# Residue replacements in a minibinder against the SUKH-3 immunity protein

The target was the SUKH-3 immunity protein from Aureliella helgolandensis.

Target sequence: MLKDLILSLHSNIKSGEMSREIADFLTEKGVPAWLQEELVQAYTVQPVALGPFEFSSVAELIYHNTGEPYGVFCDSGYLNLAYGPSGDHIATELATGMMFIVNHDEFWEYYSESGVTHPPDVRTRMINPNLDFNAFWLRAALEPDFPCDAYEAEEIWPRYMQETDGTIP

Starting minibinder sequence: SEEEEAEFRRAIAEAVAATGADVKYEIDFDEKVVRLEVLGFPVALKYKSRNVDSDLVKEKVIHAIKIVAYVLRQ

Predicted structure:
């Protein structure tokens, strides 16, 4: 799906040698086969616009999923795939294939408080559109008013870990 | 007006027909959105005004139908 969407939106994008490098990285991180198939075929040597978001190049994918602080995504069961114009990250939950928007400011605030030796719960910084991988990217690419950051997303979608039960009934 | 709504409906019907695809659609004039269903996949196309944006929304309708149909048939 994702490759065909990119090529339909960006008719002059050429595939480079992106498949080999990304395949090695995805295998190392234990990414599920369905997602490996999507990403290995979809990657270009340069970032690509999908609606309001910039879909990561191979180098950006690796950078935003390794080291400090970004290694927390894969350690938490997520893969950081893209970012918005405000710096918010777009992540896939590896266990489910569901898509999430990560509040950039809250992510950095949390990281600063927890430090690198504390396993952060990145989920508390996520907005949940309740959209799987295919639905998220198709709607993001095609819907003119699709939220471009966490602040717009919060107006219409709940937080991943946010429940209305802040108090006991 | 009813006349503006009728013209907008005709424009959307023409855009859908131009694709040659079997697309279900619904127009919500209160929310200013064209809701498409392309091979079972829903897309919501918000517009600003039914008078000013009619030609622009036609282009967006055609574009969305063609892309979704292409991607989902692969």
């Amino acid at each position: 799906m994702l490759k065909d969407l990119i090529l339909s939106l960006h008719s002059n994008i050429k595939s480079g040698e992106m498949s080999r490098e990304i395949a090695d990285f995805l295998t190392e991180k234990g990414v599920p086969a369905w997602l490996q198939e999507e990403l290995v075929q979809a990657y270009t040597v340069q970032p690509v616009a999908l609606g309001p978001f910039e879909f990561s190049s191979v180098a950006e994918l690796i950078y935003h999923n390794t080291g400090e602080p970004y290694g927390v995504f894969c350690d938490s069961g997520y893969l950081n795939l893209a970012y918005g114009p405000s710096g918010d990250h777009i992540a896939t939950e590896l266990a489910t294939g569901m898509m999430f928007i990560v509040n950039h400011d809250e992510f950095w605030e949390y990281y600063s408080e927890s430090g690198v030796t504390h396993p952060p719960d990145v989920r508390t910084r996520m907005i949940n559109p309740n959209l799987d991988f295919n639905a998220f990217w198709l709607r993001a690419a095609l819907e003119p008013d699709f939220p471009c950051d966490a602040y717009e997303a919060e107006e219409i979608w709940p937080r991943y870990m946010q429940e209305t039960d802040g108090t006991i009934p | 007006s009813e006349e503006e709504e009728a013209e907008f409906r005709r424009a959307i019907a023409e855009a859908v027909a131009a694709t040659g695809a079997d697309v279900k659609y619904e127009i919500d004039f209160d929310e200013k959105v064209v809701r498409l269903e392309v091979l079972g996949f829903p897309v919501a196309l918000k517009y600003k005004s039914r008078n000013v944006d009619s030609d622009l929304v036609k282009e967006k309708v055609i574009h969305a139908i063609k892309i979704v149909a292409y991607v989902l048939r692969q």

All structures and effects on binding described here were computed, not measured.

## A to L at position 44, K to L at position 46

With these two replacements in the binder's third strand, predicted binding weakened sharply. In the starting design, A44 made a backbone hydrogen bond to target E143, and K46 lay against target D145. The variant could not be placed reliably, perhaps because leucines suited this acidic loop poorly. The starting design remained the incumbent.

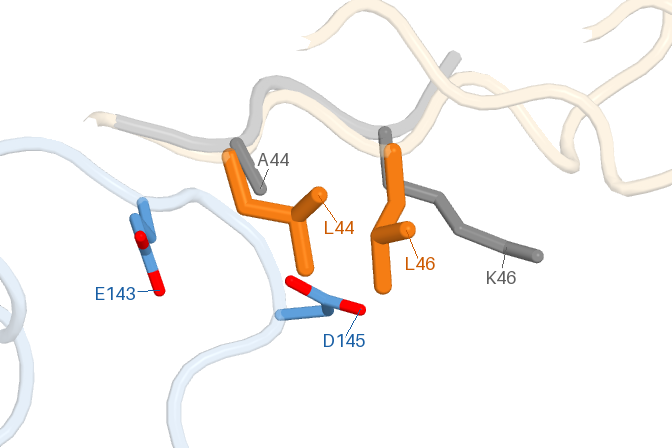
A to L at position 44 and K to L at position 46 on the incumbent's pose, with old side chains gray, new ones orange and target E143 and D145 blue. Throughout, dashed lines are the polar contacts of just the one model drawn; the text follows the consensus of the predictions, so the two can differ.

## F to K at position 41, L to I at position 45, A to V at position 64, Y to R at position 70

This variant was probably a far worse binder and was discarded. Binder F41, on the third strand, had rested on target A135, L138 and R139, and Y70, on the second helix, on target D4. No dependable complex emerged. Lysine at position 41 may have been unwelcome beside nonpolar residues and an arginine.

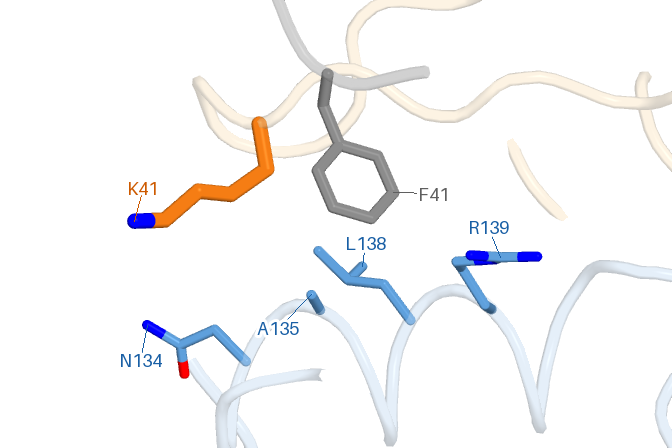
F to K at position 41, near target A135, L138 and R139.

## F to E at position 41, L to W at position 45, K to H at position 46, A to L at position 64

The variant was predicted to bind the target far worse and was dropped. Its placement was uncertain. Glutamate could in principle pair with target R139, but lacked the nonpolar surface that F41 had offered target A135 and L138. Binder L45 and A64, which had only grazed target L142, also grew bulkier.

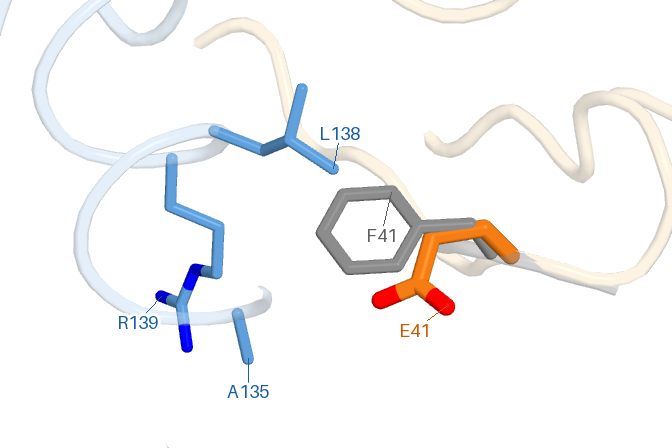
F to E at position 41, overlaid on the incumbent's pose beside target A135, L138 and R139.

## L to Y at position 45, L to H at position 72

When the binder carried this pair, its computed affinity fell steeply, and the incumbent stood. L45 had lightly touched target L142 and P144, and L72 target L138. Such marginal contacts did not explain why the variant lacked a credible binding position.

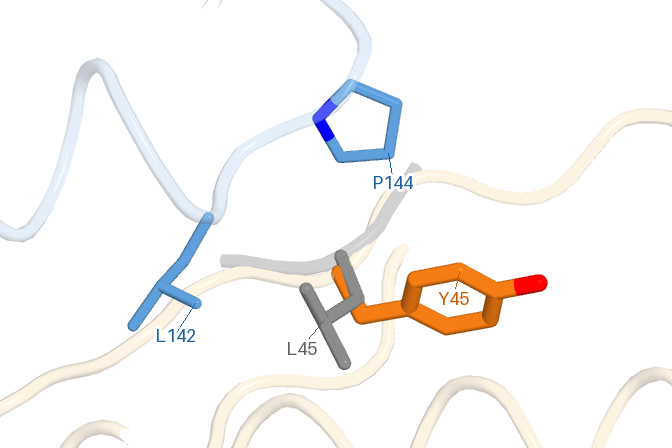
L to Y at position 45, overlaid on the incumbent's pose beside target L142 and P144.

## V to N at position 43, K to D at position 46, V to F at position 68, V to M at position 71

As modeled, this combination appeared to impair binding severely and was rejected. Binder V71, on the second helix, had nestled among target M1, D4, L5 and L138. Methionine may have fitted there poorly, and aspartate at position 46 may have repelled target D145, but no reliable structure was available to check either idea.

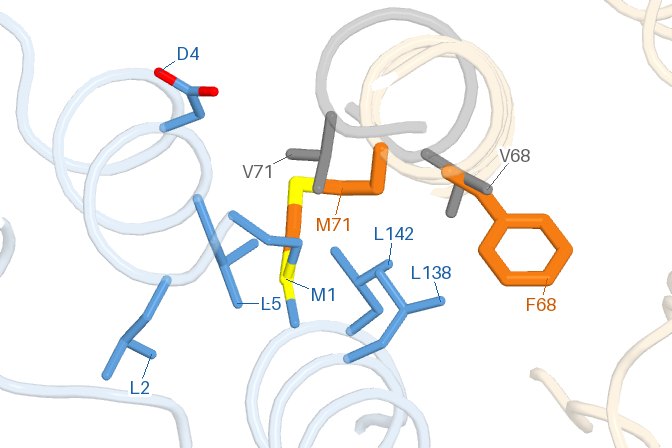
V to M at position 71 and V to F at position 68, near target M1, D4, L5, L138 and L142.

## F to A at position 41, L to A at position 45, H to F at position 63, Y to H at position 70

With these replacements, expected binding weakened greatly, and none was kept. The variant's orientation on the target was unresolved. Alanine removed the F41 ring from target A135, L138 and R139, a plausible cost. Binder H63 had only brushed target L9, and no single replacement could be blamed.

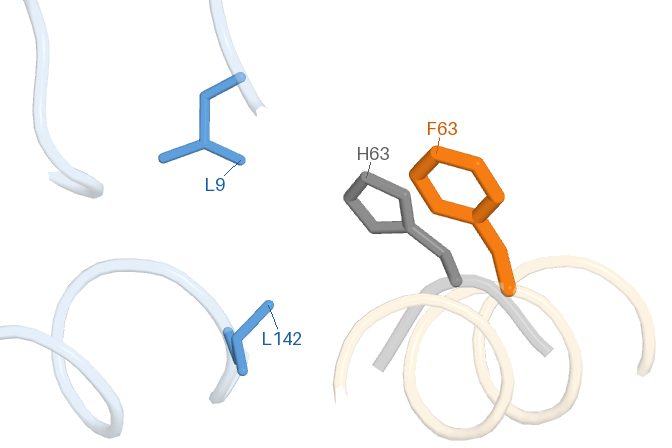
H to F at position 63, overlaid on the incumbent's pose beside target L9 and L142.

## P to Y at position 42, Y to D at position 70

This pair probably made a much worse binder and was set aside. Tyrosine at position 42, like the proline, only skimmed target R139 and E143. Binder D70 lost the contact that Y70 had made with target D4, possibly because the two acidic side chains repelled each other.

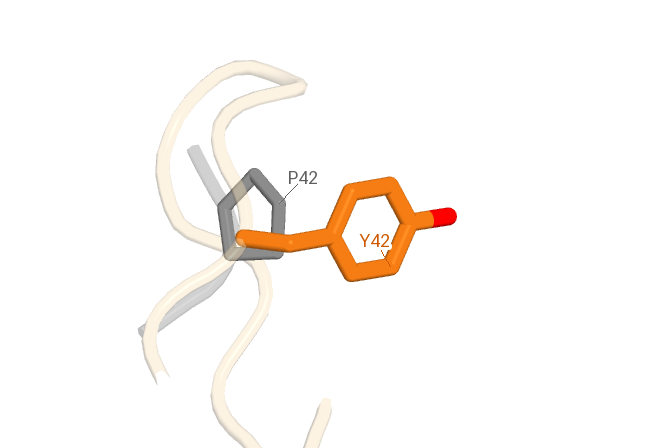
P to Y at position 42, with no target residue near enough to be drawn.

## V to L at position 43, Y to F at position 70

The variant was predicted to bind the target better and became the incumbent. On the third strand, V43 had scarcely reached target L142 and E143, whereas L43 settled against both and against target R139. Leucine's extra carbon plausibly let it reach target L142 and the aliphatic portions of the two charged residues. Binder F70 kept the contact with target D4 without a hydroxyl. The new contacts pointed to position 43, although neither replacement was tested alone.

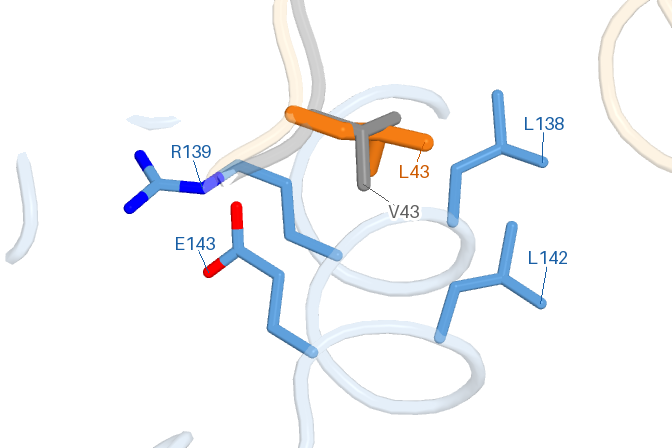
V to L at position 43, near target L138, R139, L142 and E143.

## L to I at position 43, K to R at position 60, I to A at position 67, Q to F at position 74

Once the binder carried this set, its predicted affinity dropped far below the incumbent's. I43 kept target R139 and L142 but lost E143, suggesting that side-chain branching mattered. On the second helix, I67 had met target S8 and L142, while the shorter A67 met only L142. Binder position 60 lost its faint contact with target P144, and position 74 its contact with target D4.

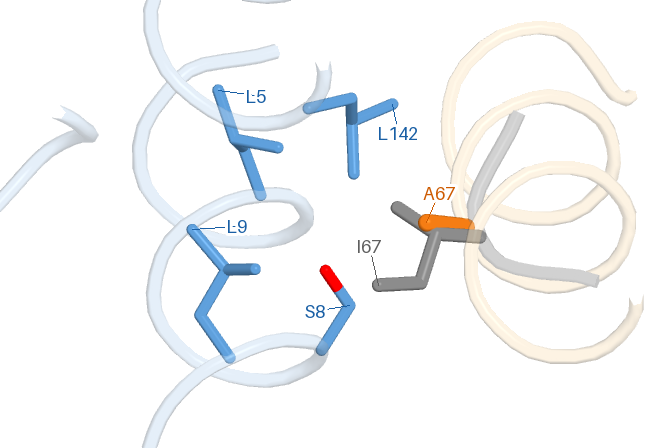
I to A at position 67, near target L5, S8, L9 and L142.

## A to R at position 11, L to V at position 43, H to R at position 63, I to A at position 67

In the model, these replacements appeared to impair binding badly and were not retained. No trustworthy complex was obtained. Shortening both L43 and I67 probably withdrew nonpolar surface from around target L142. Binder A11, on the first helix, had made no consistent target contact.

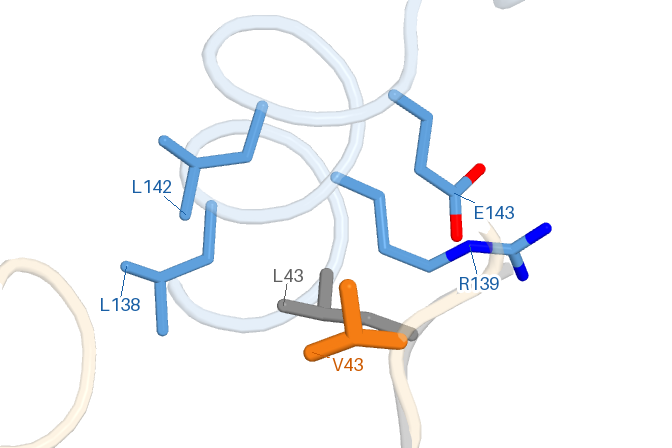
L to V at position 43, overlaid on the incumbent's pose beside target R139, L142 and E143.

## F to Y at position 41, L to H at position 43, K to L at position 46, I to T at position 67

With this combination, modeled binding weakened drastically, leaving the incumbent in place. The binder shifted: Y41 and H43 held no lasting contacts, L46 only grazed target P144, and T67 lay against target A141. Binder A44 lost its hydrogen bond to target E143, and V71 lost target M1 and D4. Binder H63 gained contacts with target L9 and A141 and a hydrogen bond to the backbone of target G51, but these did not compensate. Greater polarity at positions 41, 43 and 67 may have loosened the original fit.

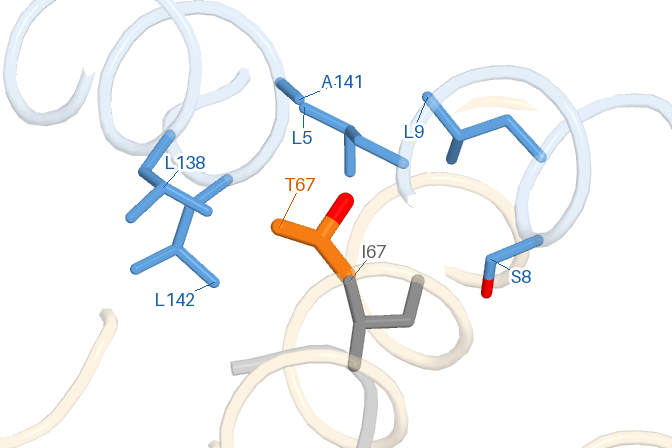
I to T at position 67, near target S8, L9, A141 and L142.

## K to R at position 46, A to V at position 64, I to V at position 67, V to L at position 71

This variant was probably a worse binder, by a smaller margin than the earlier losses, and was dropped. Binder R46 added a salt bridge with target D145, but V67 lost target L142 and L71 lost target L138, while V64 still hardly reached target L142. Elsewhere, L43 lost target L142, and F70 and Q74 lost target D4. The poorer fit against the target leucines apparently outweighed the new charge pair, even though each replacement was chemically conservative.

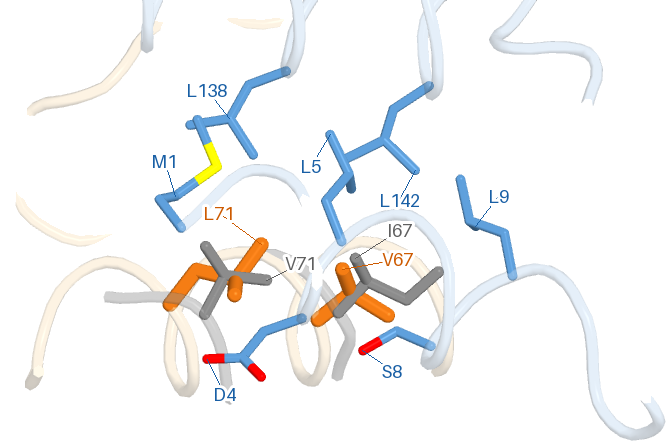
V to L at position 71 and I to V at position 67, near target D4, L5, S8, L138 and L142.

## P to E at position 42, L to A at position 45, F to W at position 70, L to E at position 72

The variant was computed to bind the target far worse and was discarded. It had no well-defined placement. Binder P42 had been near target R139 and E143, and L72 near target L138, so the glutamates may have met a like charge and a nonpolar surface. Tryptophan also enlarged the ring that had rested on target D4.

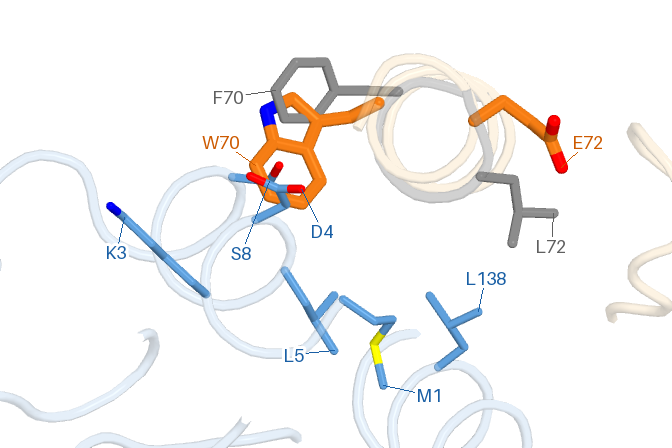
F to W at position 70 and L to E at position 72, overlaid on the incumbent's pose beside target D4, S8 and L138.

## A to E at position 21, N to D at position 51, I to R at position 62, F to H at position 70

When the binder carried these replacements, its predicted affinity rose, and the variant became the incumbent. Binder positions 21 and 51, in loops, and 62, on the second helix, had no persistent target contact before or after. F70 had rested on target D4, whereas H70 only brushed target D4 and S8. The contacts therefore did not explain the gain. A more polar binder surface may have helped, but no individual replacement could be credited.

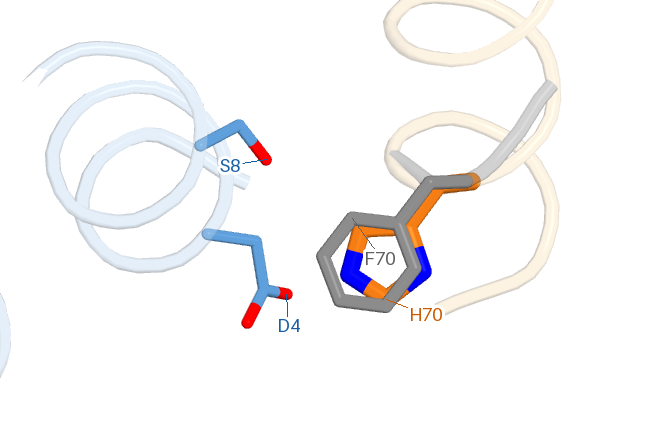
F to H at position 70, near target D4 and S8.

## F to A at position 41, L to W at position 43, A to E at position 44, L to F at position 45

As modeled, this altered third strand appeared to impair binding severely and was rejected. The complex could not be predicted with confidence. Alanine removed the F41 ring, tryptophan may have crowded the site of L43 at target R139 and L142, and E44 brought negative charge near target E143.

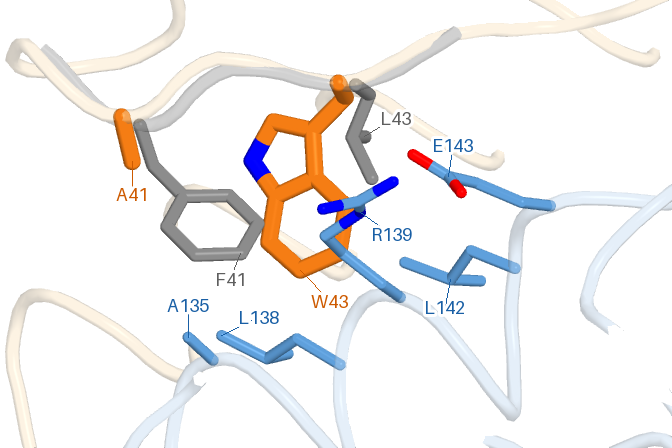
L to W at position 43 and F to A at position 41, overlaid on the incumbent's pose beside target L138, R139 and L142.

## F to P at position 41, L to F at position 43

With this pair, predicted binding fell far short of the incumbent's. F41 and L43 had together covered target A135, L138, R139, L142 and E143, and the variant found no convincing arrangement. Proline, which lacks a backbone amide hydrogen, may have distorted the strand, and an aromatic ring at position 43 did not rescue it.

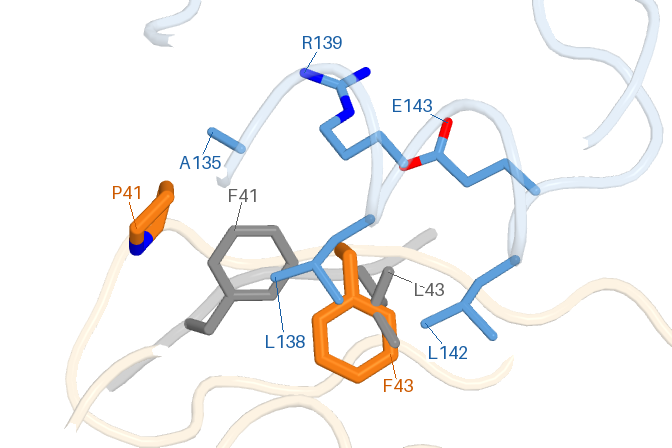
L to F at position 43 and F to P at position 41, near target A135, L138, R139 and L142.

## F to K at position 41, I to A at position 67

This variant was probably a much poorer binder and was not kept. Its position on the target was indeterminate. Losing both the ring against target L138 and the branched chain against target S8 and L142 likely weakened the hydrophobic contact of strand and helix together.

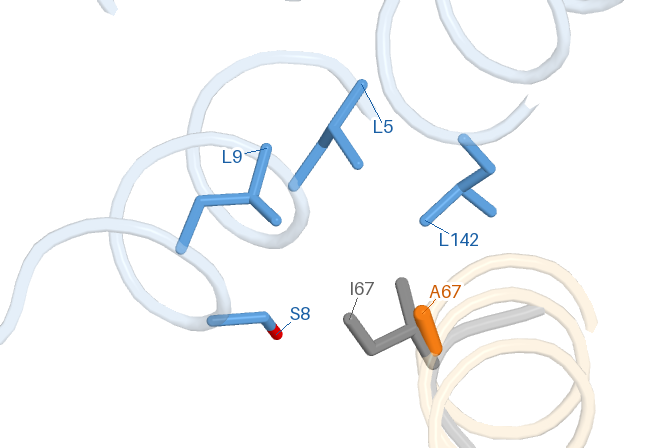
I to A at position 67, overlaid on the incumbent's pose beside target S8, L9 and L142.

## F to M at position 41, I to Y at position 67

The variant was predicted to bind the target far worse, and the incumbent was retained. No reliable complex resulted. Methionine preserved the hydrophobicity of F41 but not its flat ring, and tyrosine may have been too large for the site of I67 at target S8 and L142.

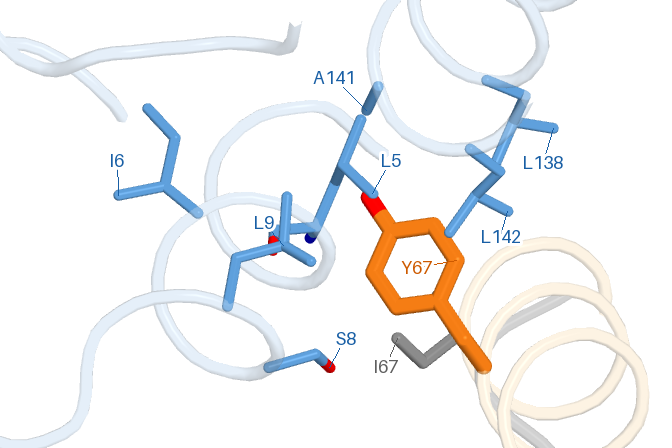
I to Y at position 67, overlaid on the incumbent's pose beside target L5, S8, L9 and L142.

## The resulting design and what the predictions favored

The best design carried A to E at position 21, V to L at position 43, N to D at position 51, I to R at position 62 and Y to H at position 70. It was predicted to bind far better than the starting design, with a confidently modeled interface.

Final sequence: SEEEEAEFRRAIAEAVAATGEDVKYEIDFDEKVVRLEVLGFPLALKYKSRDVDSDLVKEKVRHAIKIVAHVLRQ

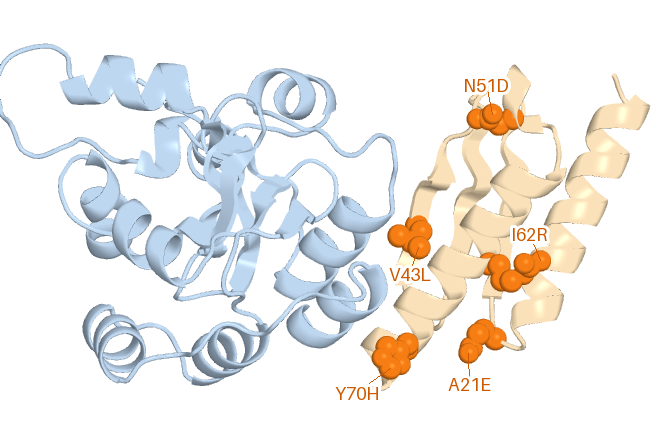
The whole final complex, with the target pale blue, the binder pale orange and side chains that differ from the start as orange spheres.

The predictions favored a binder whose third strand and second helix fitted nonpolar side chains closely around target L5, L138 and L142. On the strand, this meant phenylalanine at position 41, against target A135, L138 and R139, and leucine at position 43, against target R139, L142 and E143. On the helix, it meant isoleucine at position 67, against target S8 and L142, and the compact valine at position 71, against target M1, D4, L5 and L138.

Around that core, the best design kept the backbone hydrogen bond from A44 to target E143, the positively charged K46 beside target D145, and Q74 against target D4. Binder position 70 accommodated tyrosine, phenylalanine or histidine, and added charges were tolerated away from the interface, at positions 21, 51 and 62.

The predictions disfavored every variant that replaced F41, A44, L45, K46, I67 or V71, or that exchanged L43 for a smaller, bulkier, differently branched or polar residue. Variants with acidic residues near target D4, E143 or D145 also fared poorly, and a new salt bridge did not make up for lost nonpolar contacts. Because replacements always came in groups, these preferences for individual positions remained inferences.